Student: The target is a single-stranded DNA-binding protein from an unclassified Clostridium: MNEVFIIGKIITEVKFNFILKSKHISVSRFKIMTVYDKQEINITAYDEMADYVYVNIKQGNFVMINGYLKNDGVVLKDIEKKII

The starting antibody Fv is: VH: QVQLVESGGGVVQPGRSLRLSCAASGFTFSDFPMHWVRQAPGKGLEWVAVMGPKGTIKDYVDSVKGRFTISRDNSKNTLYLQMNRLRAEDTAVYYCARLFPGVDDDDDDDDDDDEDVWGQGTTVTVSS VL: DIQMTQSPSSLSASVGDRVTITCRASQGIGNYLGWYQQKPGKAPKRLIYAASNLDSGVPSRFSGSGSGTEFTLTISSVQPEDFVTYYCLQYYESKVTFGGGTKVEIK

This is the structural model for those sequences.
């Protein structure tokens, strides 16, 4: 497992749901566009991080994230909103 | 045995408030996200709000944001909808529902087959 | 938010006809789609979950198909009790949304 760091803009709404009968209890999904090379990357967050993102992160926000690369995107470890 | 019973509907003037209650029985209420769904006379179903199992995550349809507040009291097995600044377009039957739309984050196909539970509804009429 | 466009809004059929109802999502929702039946004066009843899985006790004449953005409910041979209203529901997110509904009427 590797770790990635990405600076980008949130380009979708955060989609949230509850997960039942799972080791996780909630999930948030969103997409970011990287600043320099404009790559679109799928981000998934679970549990406390999913809840935090759903409440605090909006489309259009500029963020710095780190997480773990998976086949279909990044699993979020940490996120920092960049105001303005 | 599993049951949801709504109450608190009535006839009110525009600009007034109502509080709906939904009493749950026959299941572990605190394990489930809960929803309010409404249906205006002769119209389709419209989702109104969701409240997470722990009472911290909630969301609303845009037309009621800032006017309606969903809440729950897990010690009383009760879901609430506080409806402020009521408008004529809020006139509807309001259903309390346990929808089981849980999302597994892998491709396993067996986790979302639990039964939905719906109440019989309570009628809210907003008229001058 | 995810919009669901359901068509047709109404249709007429005779007993024994094949009936097809369509829902289109404004974005990909995987297979997170349910189909509901509602009789006059009653709460909705779920027929199908995960786009294609029949709920317990639902007659085998009902079937669902589709994924992503386009979904279909089929009644292979409509029975007298099926002349009611049907809704799709996306549950890809906790902000669930219903389609506009389809009233199936006897011809």
């Amino acid at each position: 497992m590797n770790e990635v760091f990405i600076i980008g803009k949130i380009i979708t709404e955060v989609k949230f749901n509850f997960i039942l009968k799972s080791k996780h209890i909630s999930v948030s999904r969103f997409k970011i566009m990287t600043v320099y090379d404009k790559q679109e990357i799928n981000i998934t967050a679970y549990d406390e991080m999913a809840d935090y993102v759903y409440v605090n992160i909006k489309q259009g926000n500029f963020v710095m994230i780190n997480g773990y690369l998976k086949n279909d995107g990044v699993v979020l470890k940490d996120i920092e909103k960049k105001i303005i | 045995q599993v049951q949801l019973v709504e109450s608190g509907g009535g006839v009110v003037q525009p600009g007034r408030s109502l509080r709906l209650s939904c009493a749950a029985s026959g299941f572990t209420f605190s394990d489930f996200p809960m929803h309010w769904v409404r249906q205006a006379p002769g119209k389709g179903l419209e989702w109104v709000a969701v409240m997470g199992p722990k009472g911290t995550i909630k969301d609303y349809v845009d037309s009621v944001k800032g006017r309606f507040t969903i809440s729950r009291d897990n010690s009383k097995n009760t879901l609430y909808l506080q409806m402020n600044r009521l408008r004529a377009e809020d006139t509807a039957v309001y259903y309390c529902a346990r929808l089981f739309p849980g999302v597994d984050d892998d491709d396993d196909d067996d986790d979302d087959d639990d039964e939905d539970v719906w109440g019989q509804g309570t009628t809210v009429t907003v008229s001058s | 938010d995810i919009q669901m466009t359901q068509s047709p809004s109404s249709l007429s059929a005779s007993v024994g006809d094949r009936v097809t109802i369509t829902c289109r999502a404004s974005q990909g929702i995987g297979n997170y789609l349910g189909w509901y039946q509602q009789k006059p004066g009653k709460a909705p009843k779920r027929l199908i979950y995960a786009a294609s899985n029949l709920d317990s006790g639902v007659p085998s004449r009902f079937s669902g198909s589709g994924s992503g953005t386009e979904f279909t409910l089929t009644i292979s041979s409509v029975q007298p009790e099926d002349f009611v209203t049907y809704y799709c529901l996306q549950y890809y997110e906790s902000k669930v949304t219903f389609g506009g509904g389809t009233k199936v009427e006897i011809k």

Where does it sit?

Tutor: Mainly on the target's strand from Lys15 to Phe18, with the following loop, Arg29, Tyr46 and helical Tyr54 nearby. HC Pro33, Pro53 and Ile57 gather around Phe18, while LC Ser94 pairs backbones with Phe16. Antibody residues carry HC or LC and are numbered sequentially along each chain; unmarked residues are the target's. All structures and binding effects here, however plausible, are predicted rather than measured.

Student: What does HC Asp59Ala + HC Asp104Ser do?

Tutor: Computed binding goes down, so the starting design remains the template, our best so far. HC Asp59, in CDR-H2, hydrogen-bonds to Tyr54, and HC Asp104, in CDR-H3, grazes Ile19. Alanine cannot keep that bond, but the variant's placement is too uncertain to explain the loss.

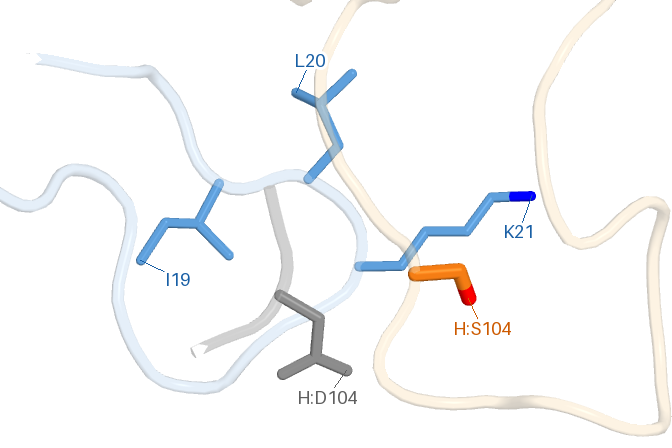
HC Asp104Ser overlaid on the earlier pose near Ile19, Leu20 and Lys21, with the old side chain gray, the new orange and target residues blue. In every panel, a dashed line is a polar contact in that particular model; only those that persist from model to model count as bonds in the text.

Student: And HC Phe100Ser, in CDR-H3?

Tutor: It is predicted to diminish binding. The phenylalanine has no stable target contact, and serine only brushes Leu20. Yet the pose shifts, and HC Val103 and LC Tyr91 lose their contacts with Asn17. The ring may support the loop's shape.

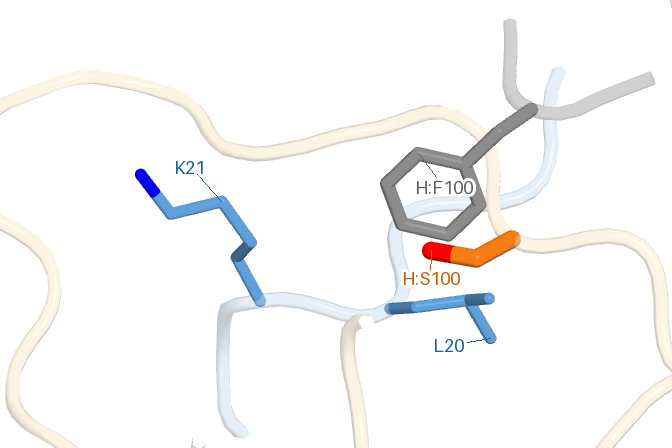
HC Phe100Ser beside Leu20 and Lys21.

Student: What about LC Tyr92Asp, in CDR-L3?

Tutor: Computed binding goes up, making this the template. Tyrosine rests against Lys15 and bonds to Asn17 through its backbone. Aspartate keeps the Lys15 packing and takes over the salt bridge from LC Glu93. Position 92 may be the better place to meet that positive charge.

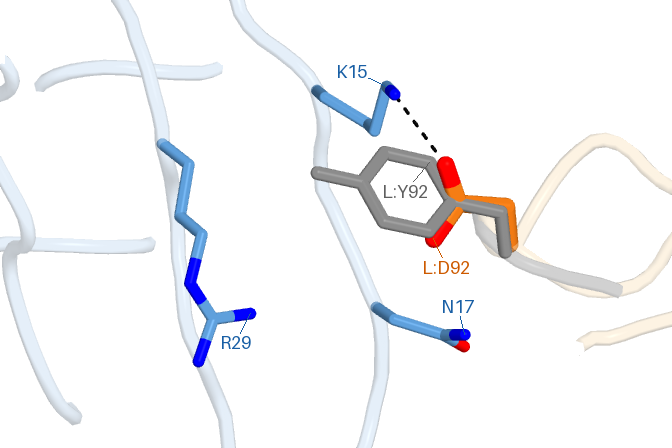
LC Tyr92Asp with Lys15, Asn17 and Arg29.

Student: How does HC Asp114Asn + LC Glu93Ile fare?

Tutor: The pair is predicted to boost binding, and both are carried forward. LC Glu93 now only skims Lys15, Phe16 and Asn17, whereas isoleucine packs against Lys15 in place of LC Asp92. Lysine's hydrocarbon stem suits a nonpolar neighbor. In CDR-H3, HC Asp114 has no lasting contact and asparagine just reaches Lys21. Either mutation could account for the gain.

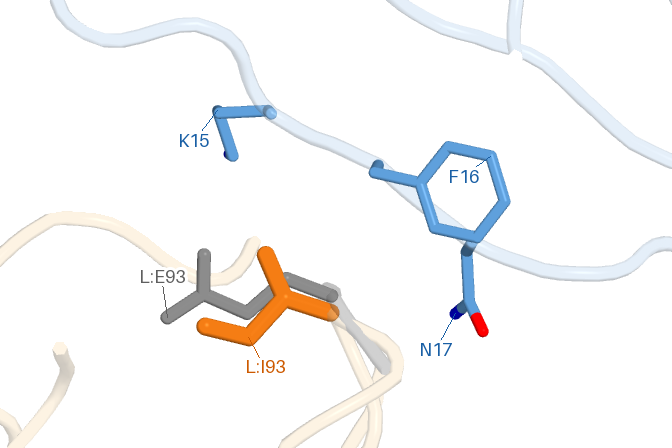
LC Glu93Ile alongside Lys15, Phe16 and Asn17.

Student: What happens with LC Ser94Gln?

Tutor: Down goes computed binding. Glutamine keeps serine's backbone pairing with Phe16 and its packing on Phe16 and Phe18, and adds a hydrogen bond to Tyr54. However, HC Asp59 loses its own bond to Tyr54, and LC Tyr91 its bond to Asn17. The new contact seems to displace existing ones.

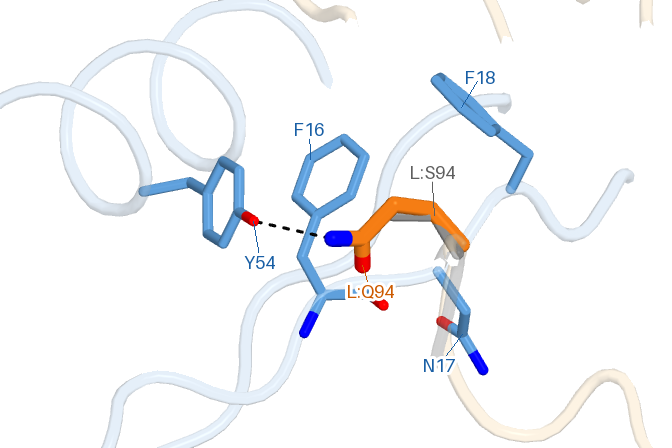
LC Ser94Gln among Phe16, Asn17, Phe18 and Tyr54.

Student: And HC Phe32Val + HC Asp59Asn?

Tutor: Computed binding goes down sharply. In CDR-H1, HC Phe32 lies against Leu20, a contact the smaller valine loses. Asparagine at HC 59 gives up the hydrogen bond to Tyr54, perhaps because a neutral amide is a weaker acceptor than a carboxylate. HC Ile57 also leaves Tyr54. The two mutations' shares cannot be separated.

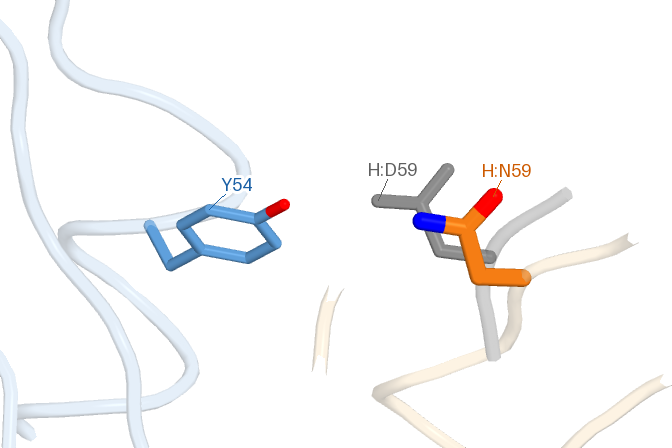
HC Asp59Asn next to Tyr54.

Student: What of HC Phe32Leu + LC Ser94Thr?

Tutor: This variant is predicted to diminish binding. Leucine preserves the Leu20 contact. Threonine still pairs with Phe16 but loses serine's packing on Phe18, and it bonds to Tyr54 while HC Asp59 lets go. That echoes glutamine, though leucine may contribute too.

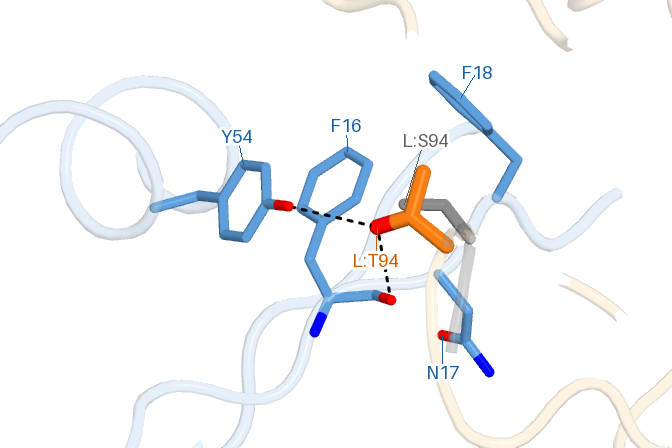
LC Ser94Thr with Phe16, Asn17, Phe18 and Tyr54.

Student: And LC Ser94Asn?

Tutor: Computed binding is essentially unchanged, and the template keeps serine. Asparagine retains the backbone pairing and both phenylalanine contacts without engaging Tyr54. This fits the idea that position 94 should leave Tyr54 to HC Asp59.

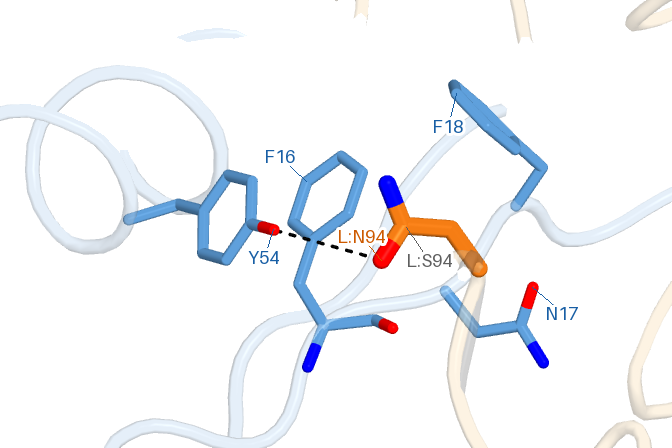
LC Ser94Asn near Phe16, Asn17, Phe18 and Tyr54.

Student: What does HC Pro33Leu + HC Asp105Gln do?

Tutor: It lowers computed binding. Leucine, like proline, touches Phe18, but neighboring HC Phe32 loses Leu20. HC Asp105 forms a salt bridge with Lys21 in the template, whereas neutral glutamine lies against Ile19 instead. Lost charge pairing and extra bulk in CDR-H1 are both possible causes.

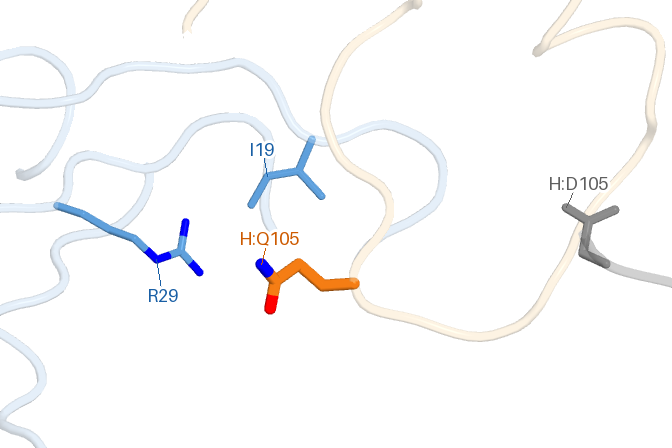
HC Asp105Gln near Ile19 and Arg29, with the earlier binder overlaid on the new pose.

Student: How about HC Pro101Asn + HC Gly102Asp?

Tutor: Computed binding goes up, and both enter the template. Neither original CDR-H3 residue holds a target contact. Asparagine hydrogen-bonds to Asn17 and the backbone of Phe18, and packs against Leu20; its amide suits a strand's exposed polar groups. HC Asp104 also gains a salt bridge with Arg29. HC Asp102 makes no consistent contact, but might help by reshaping the loop.

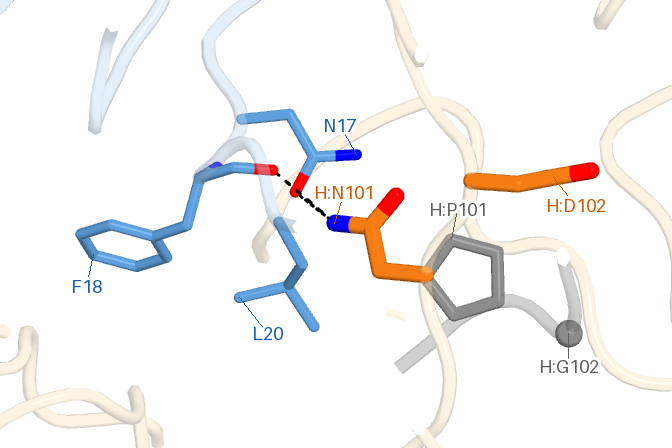
HC Pro101Asn + HC Gly102Asp by Asn17, Phe18 and Leu20.

Student: And HC Asn101Val + HC Asn114Tyr?

Tutor: Together they are predicted to diminish binding. Valine's side chain cannot hydrogen-bond and only grazes Asn17 and Phe18, while tyrosine loses the faint Lys21 contact. The salt bridge from HC Asp104 to Arg29 disappears too. Losing the amide at HC 101 is the likelier cause, though it is not isolated.

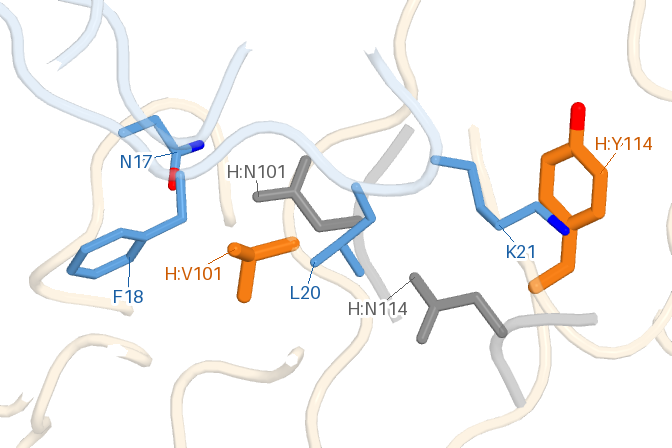
HC Asn101Val + HC Asn114Tyr with Asn17, Phe18, Leu20 and Lys21.

Student: What about HC Asp104Glu?

Tutor: Computed binding holds level, so aspartate stays. Both acids pack on Ile19 and pair with Arg29. The longer glutamate also reaches Val27 and hydrogen-bonds to Tyr46, but those additions bring no clear predicted benefit.

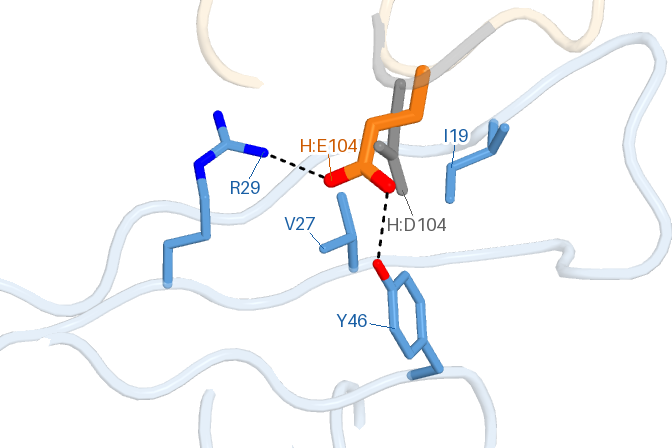
HC Asp104Glu amid Ile19, Val27, Arg29 and Tyr46.

Student: And HC Val103Ile?

Tutor: There is little change in computed binding, and valine is kept. Either side chain rests on Asn17, so the extra carbon appears merely tolerated.

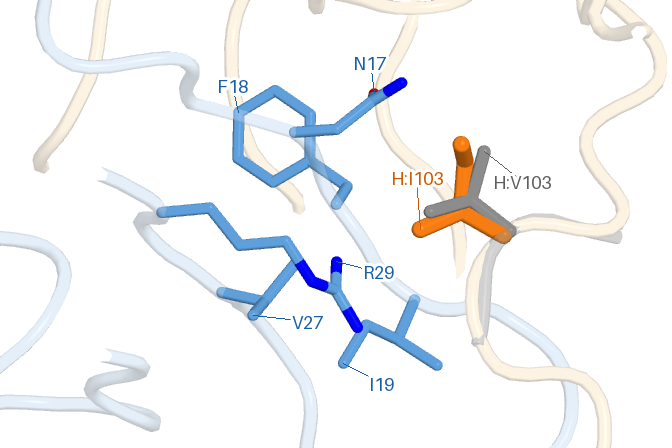
HC Val103Ile near Asn17, Phe18, Ile19, Val27 and Arg29.

Student: What does HC Asp104Glu + LC Asn31Ser give?

Tutor: About the same computed binding, so the template stands. Glutamate again keeps Ile19 and Arg29 while adding Val27 and Tyr46. At LC 31, in CDR-L1, neither residue settles against the target.

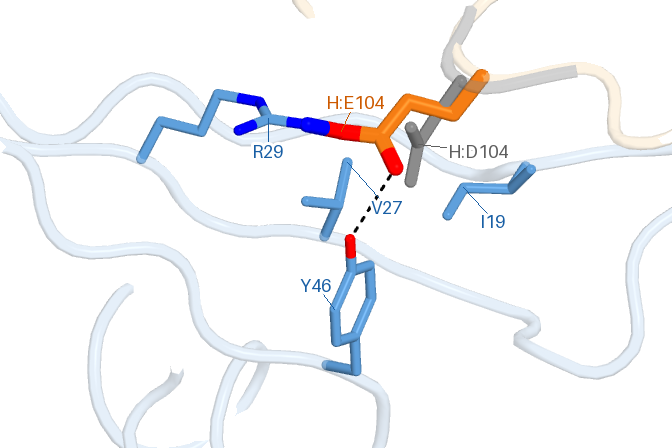
HC Asp104Glu with Ile19, Val27, Arg29 and Tyr46.

Student: And HC Pro33Ala?

Tutor: Computed binding barely moves, and proline remains. Alanine keeps the Phe18 contact but loses Leu20. HC Asp104's salt bridge to Arg29 also goes, while HC Pro53 gains Ile25 and LC Asp92's backbone bonds to Arg29. These changes may offset each other.

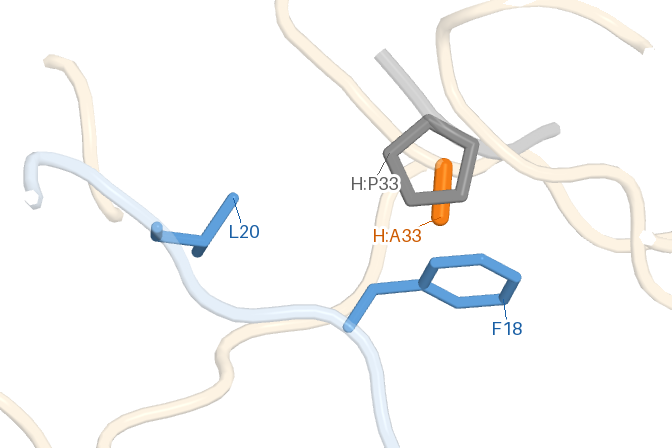
HC Pro33Ala beside Phe18 and Leu20.

Student: Which design is best overall?

Tutor: The one carrying LC Tyr92Asp + LC Glu93Ile + HC Pro101Asn + HC Gly102Asp + HC Asp114Asn. Its computed binding is far above the start's, with a confidently modelled interface. Its sequence is: VH: QVQLVESGGGVVQPGRSLRLSCAASGFTFSDFPMHWVRQAPGKGLEWVAVMGPKGTIKDYVDSVKGRFTISRDNSKNTLYLQMNRLRAEDTAVYYCARLFNDVDDDDDDDDDDNEDVWGQGTTVTVSS VL: DIQMTQSPSSLSASVGDRVTITCRASQGIGNYLGWYQQKPGKAPKRLIYAASNLDSGVPSRFSGSGSGTEFTLTISSVQPEDFVTYYCLQYDISKVTFGGGTKVEIK

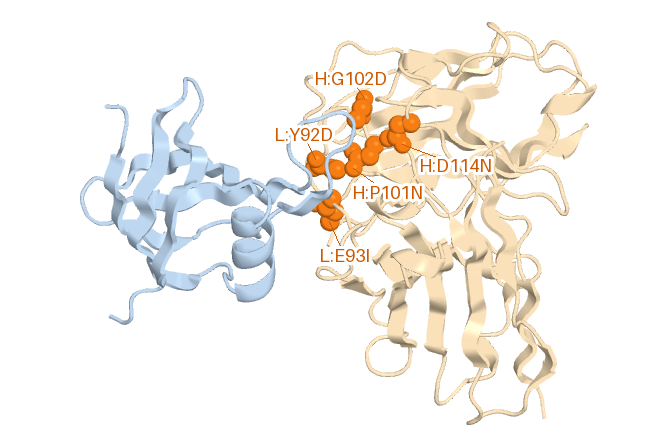
The final complex, with the target pale blue, the binder pale orange and the changed side chains as orange spheres.

Student: So what does this target want from a binder?

Tutor: The predictions favor gripping the strand from Lys15 to Phe18 with complementary chemistry. At Lys15, they favor an acid at LC 92 beside a nonpolar residue at LC 93. Serine or asparagine at LC 94 pairs backbones with Phe16, and an amide at HC 101 meets Asn17 and the Phe18 backbone. Nonpolar HC 32, 33, 53 and 57 cover the patch formed by Phe16, Phe18 and Leu20. The best design also keeps aspartate at HC 59 for Tyr54 and at HC 105 near Lys21, while either acid at HC 104 suits Arg29.

The predictions disfavor replacing HC Phe100 with serine, or letting LC 94 compete for Tyr54. Removing the charge at HC 59 or 105, shrinking HC 32, enlarging HC 33 and losing the HC 101 amide also look risky, though each appears only in paired mutations. Extra contacts alone do not guarantee better computed binding.